Side-chain changes in a minibinder against SdhE

Let us begin with a tryptophan. It sits on a helix of our target, the FAD assembly factor SdhE from Alphaproteobacteria, a broad aromatic ring with positively charged lysine and arginine side chains for neighbors. Facing it is a minibinder of 93 residues.

Here is the target: MTASSETETRRKRLLWRATHRGIKEMDLILGGFVVQHLGGFSEDEITDLERIMEIPDQDMLSWATRQAEVPPEHLSPLLTRILAYTP

And here is the starting binder: PPSHLSPADQREFLLGLDLAEETLSEVRASDNRAQSRVATRLLRIVHAIRATSESQRIKRLSRRAIRILRRNPMPDEDRRDLIDIFGWFALVA

Modelled complex:
Amino acid sequence: MTASSETETRRKRLLWRATHRGIKEMDLILGGFVVQHLGGFSEDEITDLERIMEIPDQDMLSWATRQAEVPPEHLSPLLTRILAYTP
Amino acid sequence: PPSHLSPADQREFLLGLDLAEETLSEVRASDNRAQSRVATRLLRIVHAIRATSESQRIKRLSRRAIRILRRNPMPDEDRRDLIDIFGWFALVA
């Protein structure tokens, strides 16, 4: 088992999770973003995406719709890109 | 994959099979003997699902995999992912 093989499995897991959220809006935003960009992510971005995937969809939606501010502990360049993504 | 699925759903089905196989292969290769034995059983189910397009057989195999996952040792993250995958198979098949 190489790091490359492990990274490929991590990418597939992230793709699956992003596209099977169960909330239509989150499938479009997070799933659409991940489908479009995942192939080009660095190791650091993959790790950050794994963290972002654990954020409750309700919180992500409230930030994407400007109903709440992103708490500082969650902020990252990748999260900012996801929240700005237009499906 | 089930023959009635759209081309997009067939691609997602194949992604789920690949992810399940890779996840279970890692668990099978791990140092945990009990988890490795469970992963071996589940890999046989993945291979059987991949080999058929019969909806009822896919549903039965997927439900069997979920029962095994709930009653046997498995890393918690892998258990969650695998139950989600097989649950989706049972739903769409």
């Amino acid at each position: 088992m190489t790091a490359s093989s492990e990274t490929e499995t991590r990418r597939k897991r992230l793709l699956w999770r992003a596209t099977h959220r169960g909330i239509k809006e989150m499938d479009l935003i997070l799933g659409g973003f991940v489908v479009q960009h995942l192939g080009g992510f660095s190791e650091d971005e993959i790790t950050d995406l794994e963290r972002i995937m654990e954020i409750p969809d309700q919180d992500m939606l409230s930030w994407a719709t400007r109903q709440a501010e992103v708490p500082p502990e969650h902020l990252s360049p990748l999260l900012t890109r996801i929240l700005a993504y237009t499906p | 994959p089930p023959s009635h699925l759209s081309p997009a759903d067939q691609r997602e089905f194949l992604l789920g099979l690949d992810l399940a196989e890779e996840t279970l292969s890692e668990v099978r290769a791990s140092d945990n003997r009990a988890q490795s034995r469970v992963a071996t059983r589940l890999l046989r189910i993945v291979h059987a699902i991949r080999a058929t397009s019969e909806s009822q057989r896919i549903k039965r195999l997927s439900r069997r995999a979920i029962r095994i996952l709930r009653r046997n040792p498995m890393p918690d993250e892998d258990r969650r992912d695998l139950i989600d995958i097989f649950g989706w198979f049972a739903l769409v098949a």

Nobody has measured binding here, and every structure and outcome I describe is a computed prediction.

Our tryptophan is the target's Trp16, and the binder meets its surroundings with two helices. Helix 1 brings Glu12, Leu15, Leu19 and Glu22, while helix 4 brings Glu77, Arg80, Asp81, Ile85 and Trp88. We make each mutant from the best design so far, which I call the incumbent, and compare the two. The changes are always in the binder.

Mutant 1. With glycine in place of Asp81, the predicted association is less favorable than for the incumbent, our starting design. Asp81, on helix 4, rests against the target's Arg13 and forms a salt bridge with its Arg17. The mutant has no reliable placement on the target, so we have to infer the reason: glycine gives up the charge and may also loosen the helix.

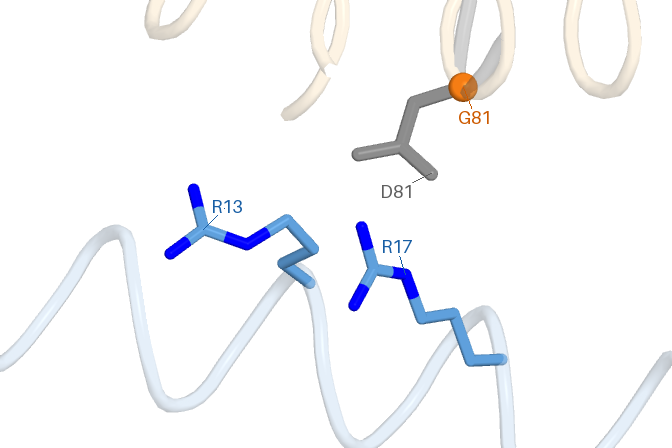
Glycine (orange) in place of Asp81 (gray), laid onto the earlier design's pose, with the target's Arg13 and Arg17 in blue. Throughout, dashed lines are the polar contacts of just the one model drawn; the description keeps to bonds found in a majority of the models.

Mutant 2. The binder with arginine in place of Leu19 is a far weaker predicted hit than the incumbent. Leu19 reaches from helix 1 to the target's Lys12, Arg13 and Trp16. No dependable complex emerges with arginine, which would presumably bring a positive charge into surroundings that are already positive.

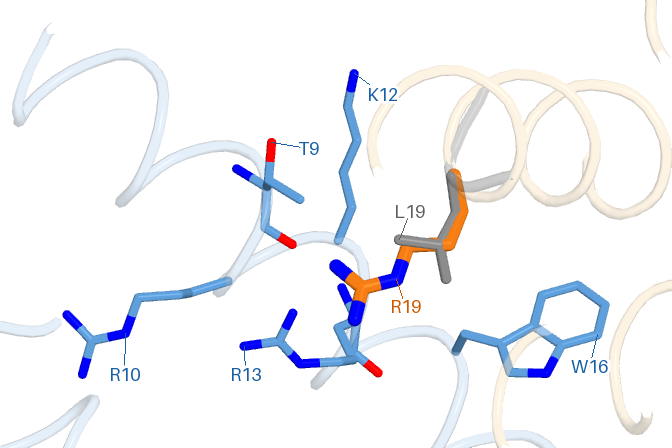
Arginine in place of Leu19, laid onto the earlier design's pose, with the target's Lys12, Arg13 and Trp16.

Mutant 3. Put tyrosine in place of Leu19, and the computed result underperforms the incumbent by a wide margin. Where this mutant sits is uncertain. Tyrosine adds no charge, so the likelier trouble is a large, rigid ring in the space that leucine fills beside the target's Trp16.

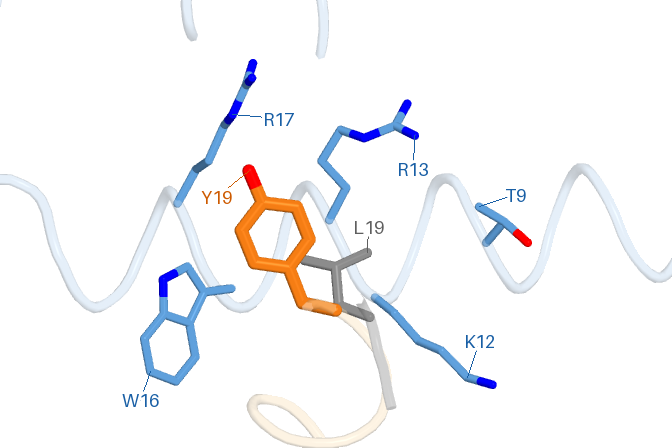
Tyrosine in place of Leu19, with the target's Lys12, Arg13, Trp16 and Arg17.

Mutant 4. The thing to know about threonine in place of Leu19 is that it weakens the predicted interaction, though less drastically than arginine or tyrosine. There are no trustworthy new contacts to inspect. Being shorter and more polar, threonine probably cannot cover the target's Trp16 and the hydrocarbon stems of its Lys12 and Arg13 as leucine does.

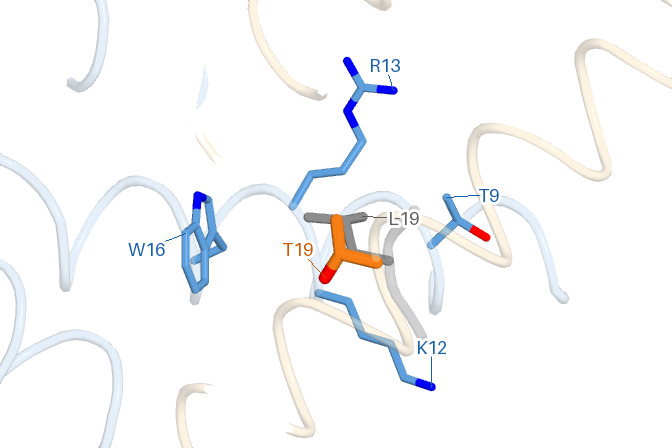
Threonine in place of Leu19, with the target's Thr9, Lys12, Arg13 and Trp16.

Mutant 5. According to the model, tryptophan in place of Glu22, together with isoleucine in place of Trp88, greatly decreases binding. In the incumbent, Glu22 hydrogen-bonds to the target's Thr9 and pairs with its Lys12, while Trp88 lies against the target's Trp16 and His20. The mutant finds no convincing position. Losing either the charge pair or the aromatic contact could be responsible.

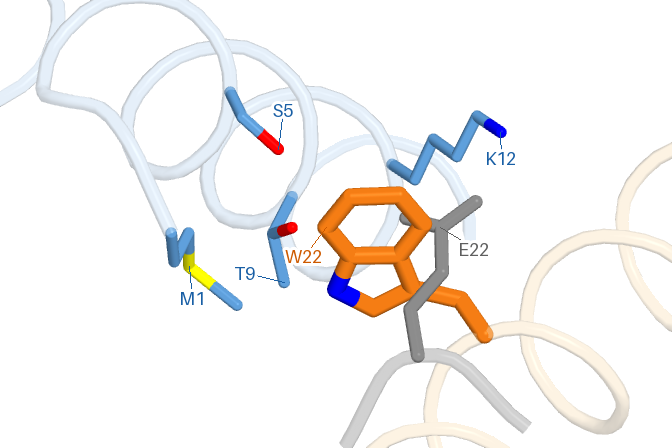
Tryptophan in place of Glu22, with the target's Met1, Ser5, Thr9 and Lys12.

Mutant 6. For the binder carrying valine in place of Leu15 and methionine in place of Leu19, the modelled association is strongly disfavored. Both leucines touch the target's Lys12 and Trp16, and the binder's Leu15 also meets the target's own Leu15. The new arrangement is unresolved, but both replacements are hydrophobic, which suggests that shape matters at one position or both.

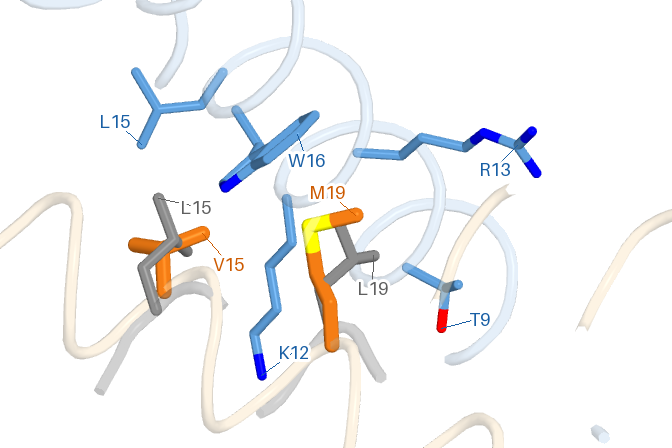
Valine in place of Leu15 and methionine in place of Leu19, with the target's Lys12, Arg13, Leu15 and Trp16.

Mutant 7. With serine in place of Asp81, we get a weaker predicted hit than the incumbent, and no well-defined complex. Serine can make hydrogen bonds, but it cannot replace the salt bridge to the target's Arg17. Since glycine also falls short, the missing negative charge looks like the common cause.

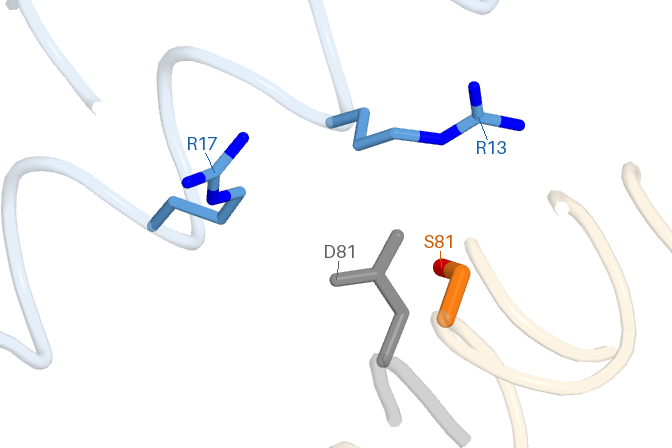
Serine in place of Asp81, with the target's Arg13 and Arg17.

Mutant 8. Leucine in place of Ile85 is predicted to underperform the incumbent. Ile85 presses on the target's Trp16 from helix 4. Leucine has the same atoms, branched at a different point, so the fit against the ring may be quite particular, although the mutant's placement is too uncertain to show this.

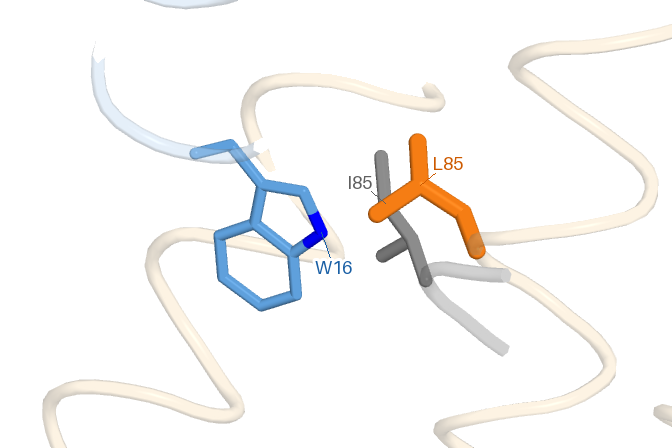
Leucine in place of Ile85, with the target's Trp16.

Mutant 9. What arginine in place of Glu77 does is weaken the computed interaction. Glu77, on helix 4, lies along the target's Arg17 and forms a salt bridge with it. We have no firm structure for the mutant, but reversing the charge would plausibly turn that attraction into repulsion.

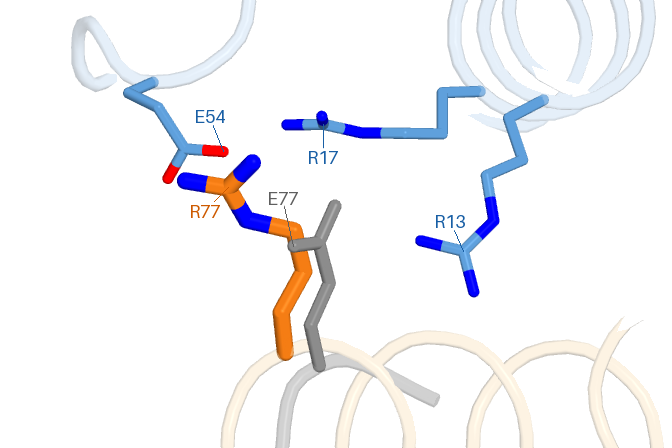
Arginine in place of Glu77, with the target's Arg13, Arg17 and Glu54.

Mutant 10. In the model, leucine in place of Gly16, with tryptophan in place of Glu22, sharply decreases binding. The binder's Gly16, on helix 1, only grazes the target's Trp16, while Glu22 holds the target's Thr9 and Lys12. This mutant cannot be placed with confidence. Both mutants with tryptophan at 22 fare badly, but neither isolates it, and crowding by the new leucine is also possible.

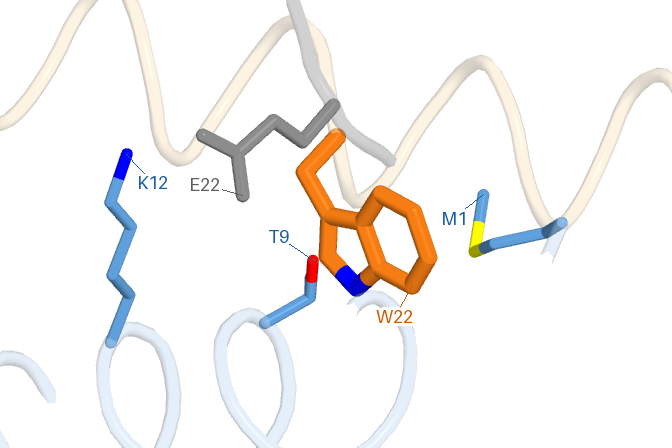
Tryptophan in place of Glu22, with the target's Met1, Thr9 and Lys12.

Mutant 11. With phenylalanine in place of Glu77, association is predicted to be less favorable than for the incumbent, which is still our starting design. An aromatic ring can stack on an arginine, but no clear complex supports that here. As both replacements at 77 lose ground, I infer that the target's Arg17 is better served by an acid.

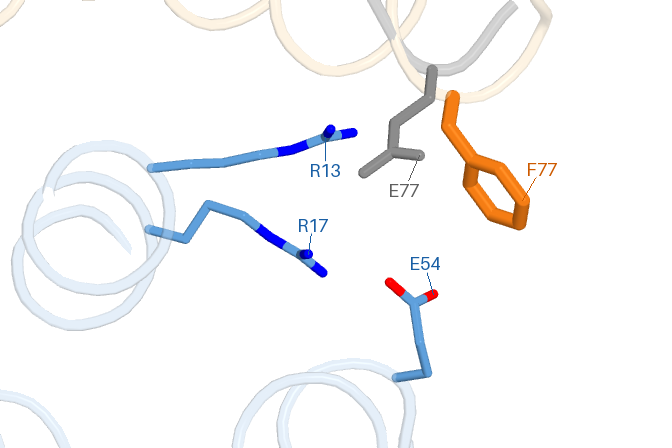
Phenylalanine in place of Glu77, with the target's Arg13, Arg17 and Glu54.

Mutant 12. The binder with serine in place of Asp84 is a far stronger predicted hit than the incumbent. Asp84, on helix 4, hardly reaches the target's Trp16, whereas serine hydrogen-bonds to it. Over on helix 1, Asp18 also comes to rest on the target's Lys12. A small, neutral hydroxyl may suit the edge of the ring better than a carboxylate, which is costly to take out of water. This mutant becomes the incumbent.

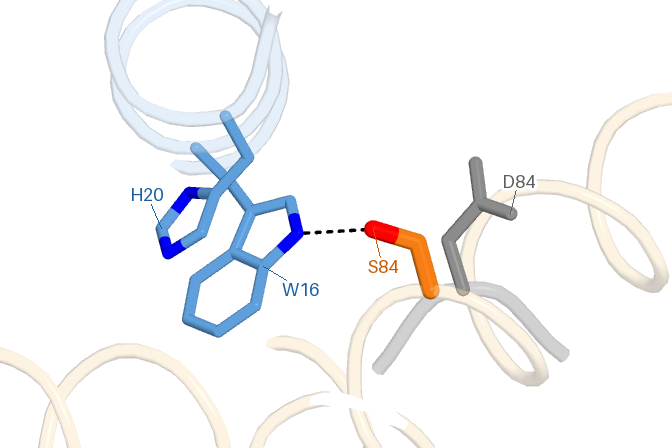
Serine in place of Asp84, with the target's Trp16 and His20.

Mutant 13. Put tyrosine in place of Gly16, and the prediction falls below the new incumbent. Tyrosine lies against the target's Trp16 and His20, Ser84 gains packing on that tryptophan, and the binder's Asp78 pairs with the target's Arg13. But the binder's Leu15 lets go of the target's Leu15 and Trp16, and Asp18 leaves the target's Lys12. The bulky ring seems to displace packing worth more than it adds.

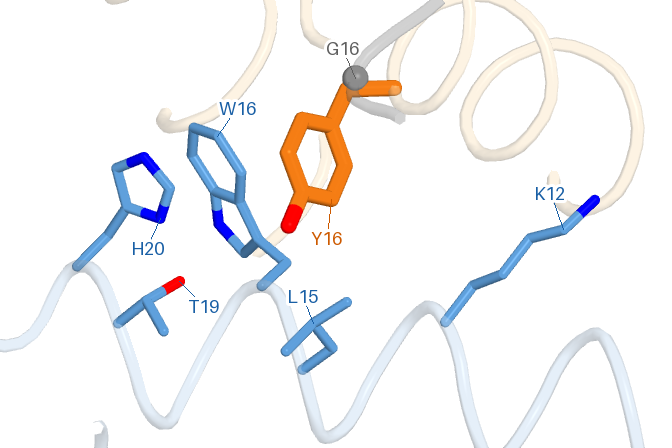
Tyrosine in place of Gly16, with the target's Lys12, Leu15, Trp16 and His20.

Mutant 14. The point about alanines in place of Leu15 and Asp18 is that together they weaken the modelled interaction. Neither keeps a consistent hold on the target, where both original residues touch Lys12 and the leucine also reaches Leu15 and Trp16. The binder's Glu22 loses its packing against that lysine too. Gains elsewhere, including salt bridges from Asp78 and Arg80 to the target's Arg13 and Glu54 respectively, apparently cannot compensate.

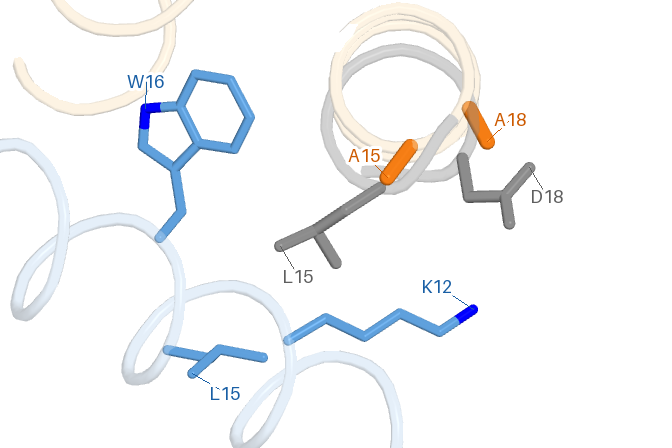
Alanines in place of Leu15 and Asp18, with the target's Lys12, Leu15 and Trp16.

Mutant 15. According to the model, proline in place of Asp81 greatly decreases binding. In this incumbent, Asp81 forms salt bridges with the target's Arg13 and Arg17, and with proline no credible complex appears. Proline removes the charge and probably distorts helix 4 as well, which could explain the size of the loss.

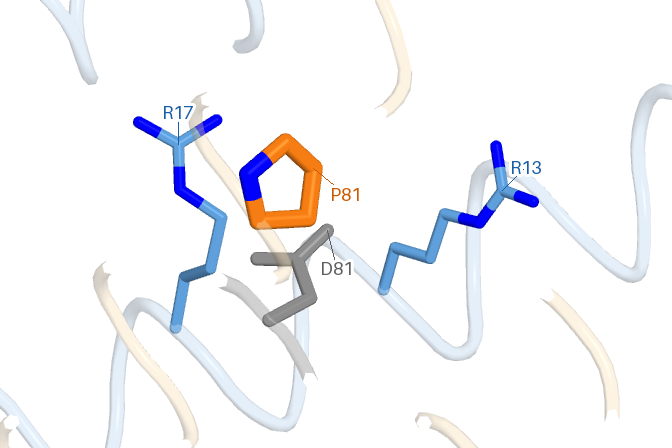
Proline in place of Asp81, with the target's Arg13 and Arg17.

Mutant 16. For the binder carrying valine in place of Glu12, the predicted association is favored over the incumbent's. Glu12, on helix 1, touches and hydrogen-bonds to His20 in a target loop, whereas valine leans on the target's Trp16. Nonpolar contact may be worth more than that hydrogen bond, or it may simply help to lose a long, charged side chain. We carry Val12 forward with Ser84.

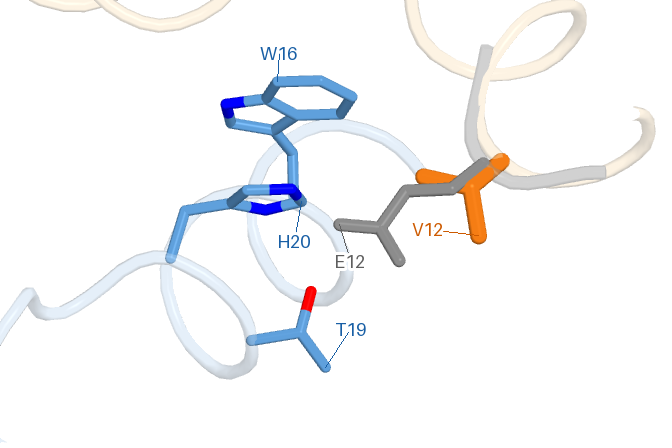
Valine in place of Glu12, with the target's Trp16, Thr19 and His20.

Mutant 17. Serine in place of Val12, with aspartate in place of Glu22, gives a stronger predicted hit than the incumbent. Ser12 only brushes the target's Trp16 and His20, so valine's packing appears dispensable in this combination. Asp22 keeps the hydrogen bond to the target's Thr9 and the salt bridge to its Lys12, while its packing shifts from the lysine to the threonine. The shorter acid may fit more neatly, but we cannot credit either change alone. Both go forward.

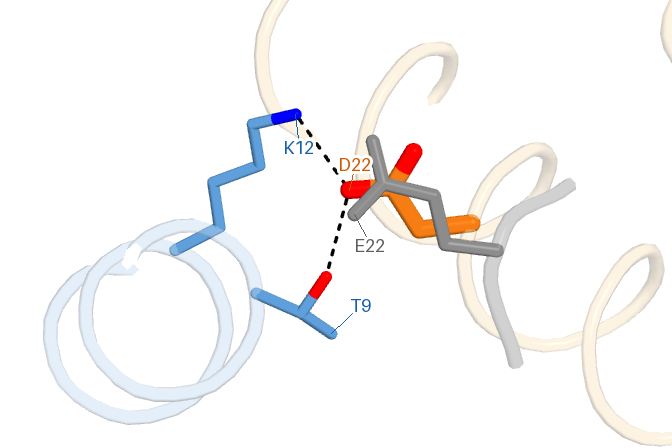
Aspartate in place of Glu22, with the target's Thr9 and Lys12.

Mutant 18. With glutamines in place of Leu19 and Asp81, the computed result trails the incumbent by a long way, and the binder sits differently. Gln19 touches the target's Leu15 and Trp16 and hydrogen-bonds to that tryptophan's backbone, while Gln81 touches and hydrogen-bonds to the target's Thr19. These seem a poor exchange for leucine's fit and for the salt bridges to the target's Arg13 and Arg17.

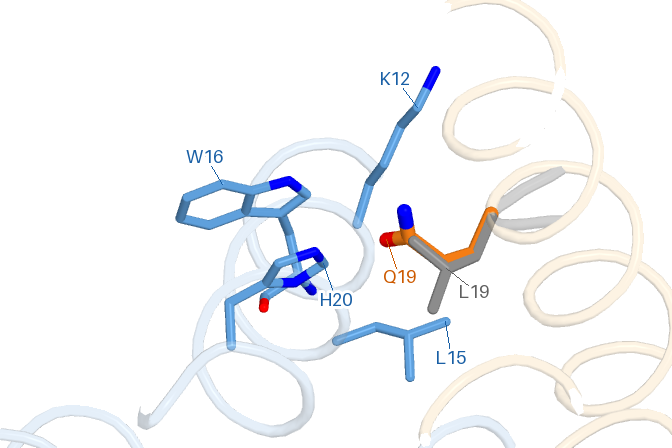
Glutamine in place of Leu19, with the old binder laid onto the new pose beside the target's Lys12, Leu15, Trp16 and His20.

Mutant 19. The thing to know about glutamate in place of Leu15, with glutamine in place of Ile85, is that the pair severely weakens the predicted interaction. Both original side chains lie against the target's Trp16, one from each helix, and the mutant has no settled position. Polar groups probably cover that ring poorly, though we cannot separate their effects.

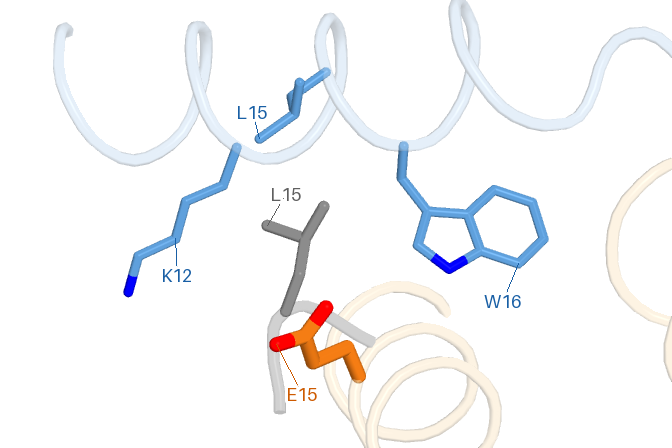
Glutamate in place of Leu15, with the target's Lys12, Leu15 and Trp16.

That leaves mutant 17 as the best design overall, with serine in place of Glu12, aspartate in place of Glu22 and serine in place of Asp84. It is predicted to do far better than the start, and its interface is modelled with confidence.

Here is its sequence: PPSHLSPADQRSFLLGLDLAEDTLSEVRASDNRAQSRVATRLLRIVHAIRATSESQRIKRLSRRAIRILRRNPMPDEDRRDLISIFGWFALVA

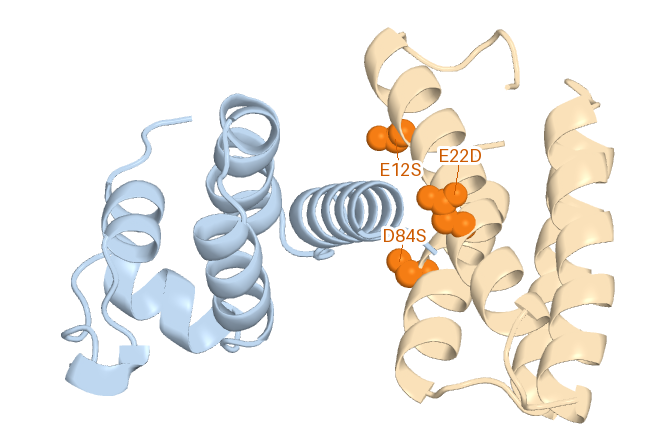
The whole final complex, with the target in pale blue, the binder in pale orange and the side chains that differ from the start as orange spheres.

So what does this target want from a binder? The predictions favor a closely fitted nonpolar surround for its Trp16, supplied by the binder's Leu15, Leu19, Ile85 and Trp88. Single changes support leucine at 19 and isoleucine at 85, while the case for 15 and 88 rests on contacts and paired changes. At the ring's edge they favor small, uncharged binder residues: above all a hydrogen-bonding serine at 84, along with valine or serine at 12 and glycine left at 16.

Around that core, they favor acids facing the target's positive charges. The binder's Glu77 pairs with the target's Arg17, and Asp81 with the target's Arg13 and Arg17. On helix 1, Asp22 engages the target's Lys12 and Thr9, with Asp18 resting against the same lysine.

What they disfavor is removing or reversing the charges at binder positions 77 and 81, putting proline into helix 4, adding bulk at 16, and making the nonpolar positions polar or altering their shape, even when the exchange brings new contacts.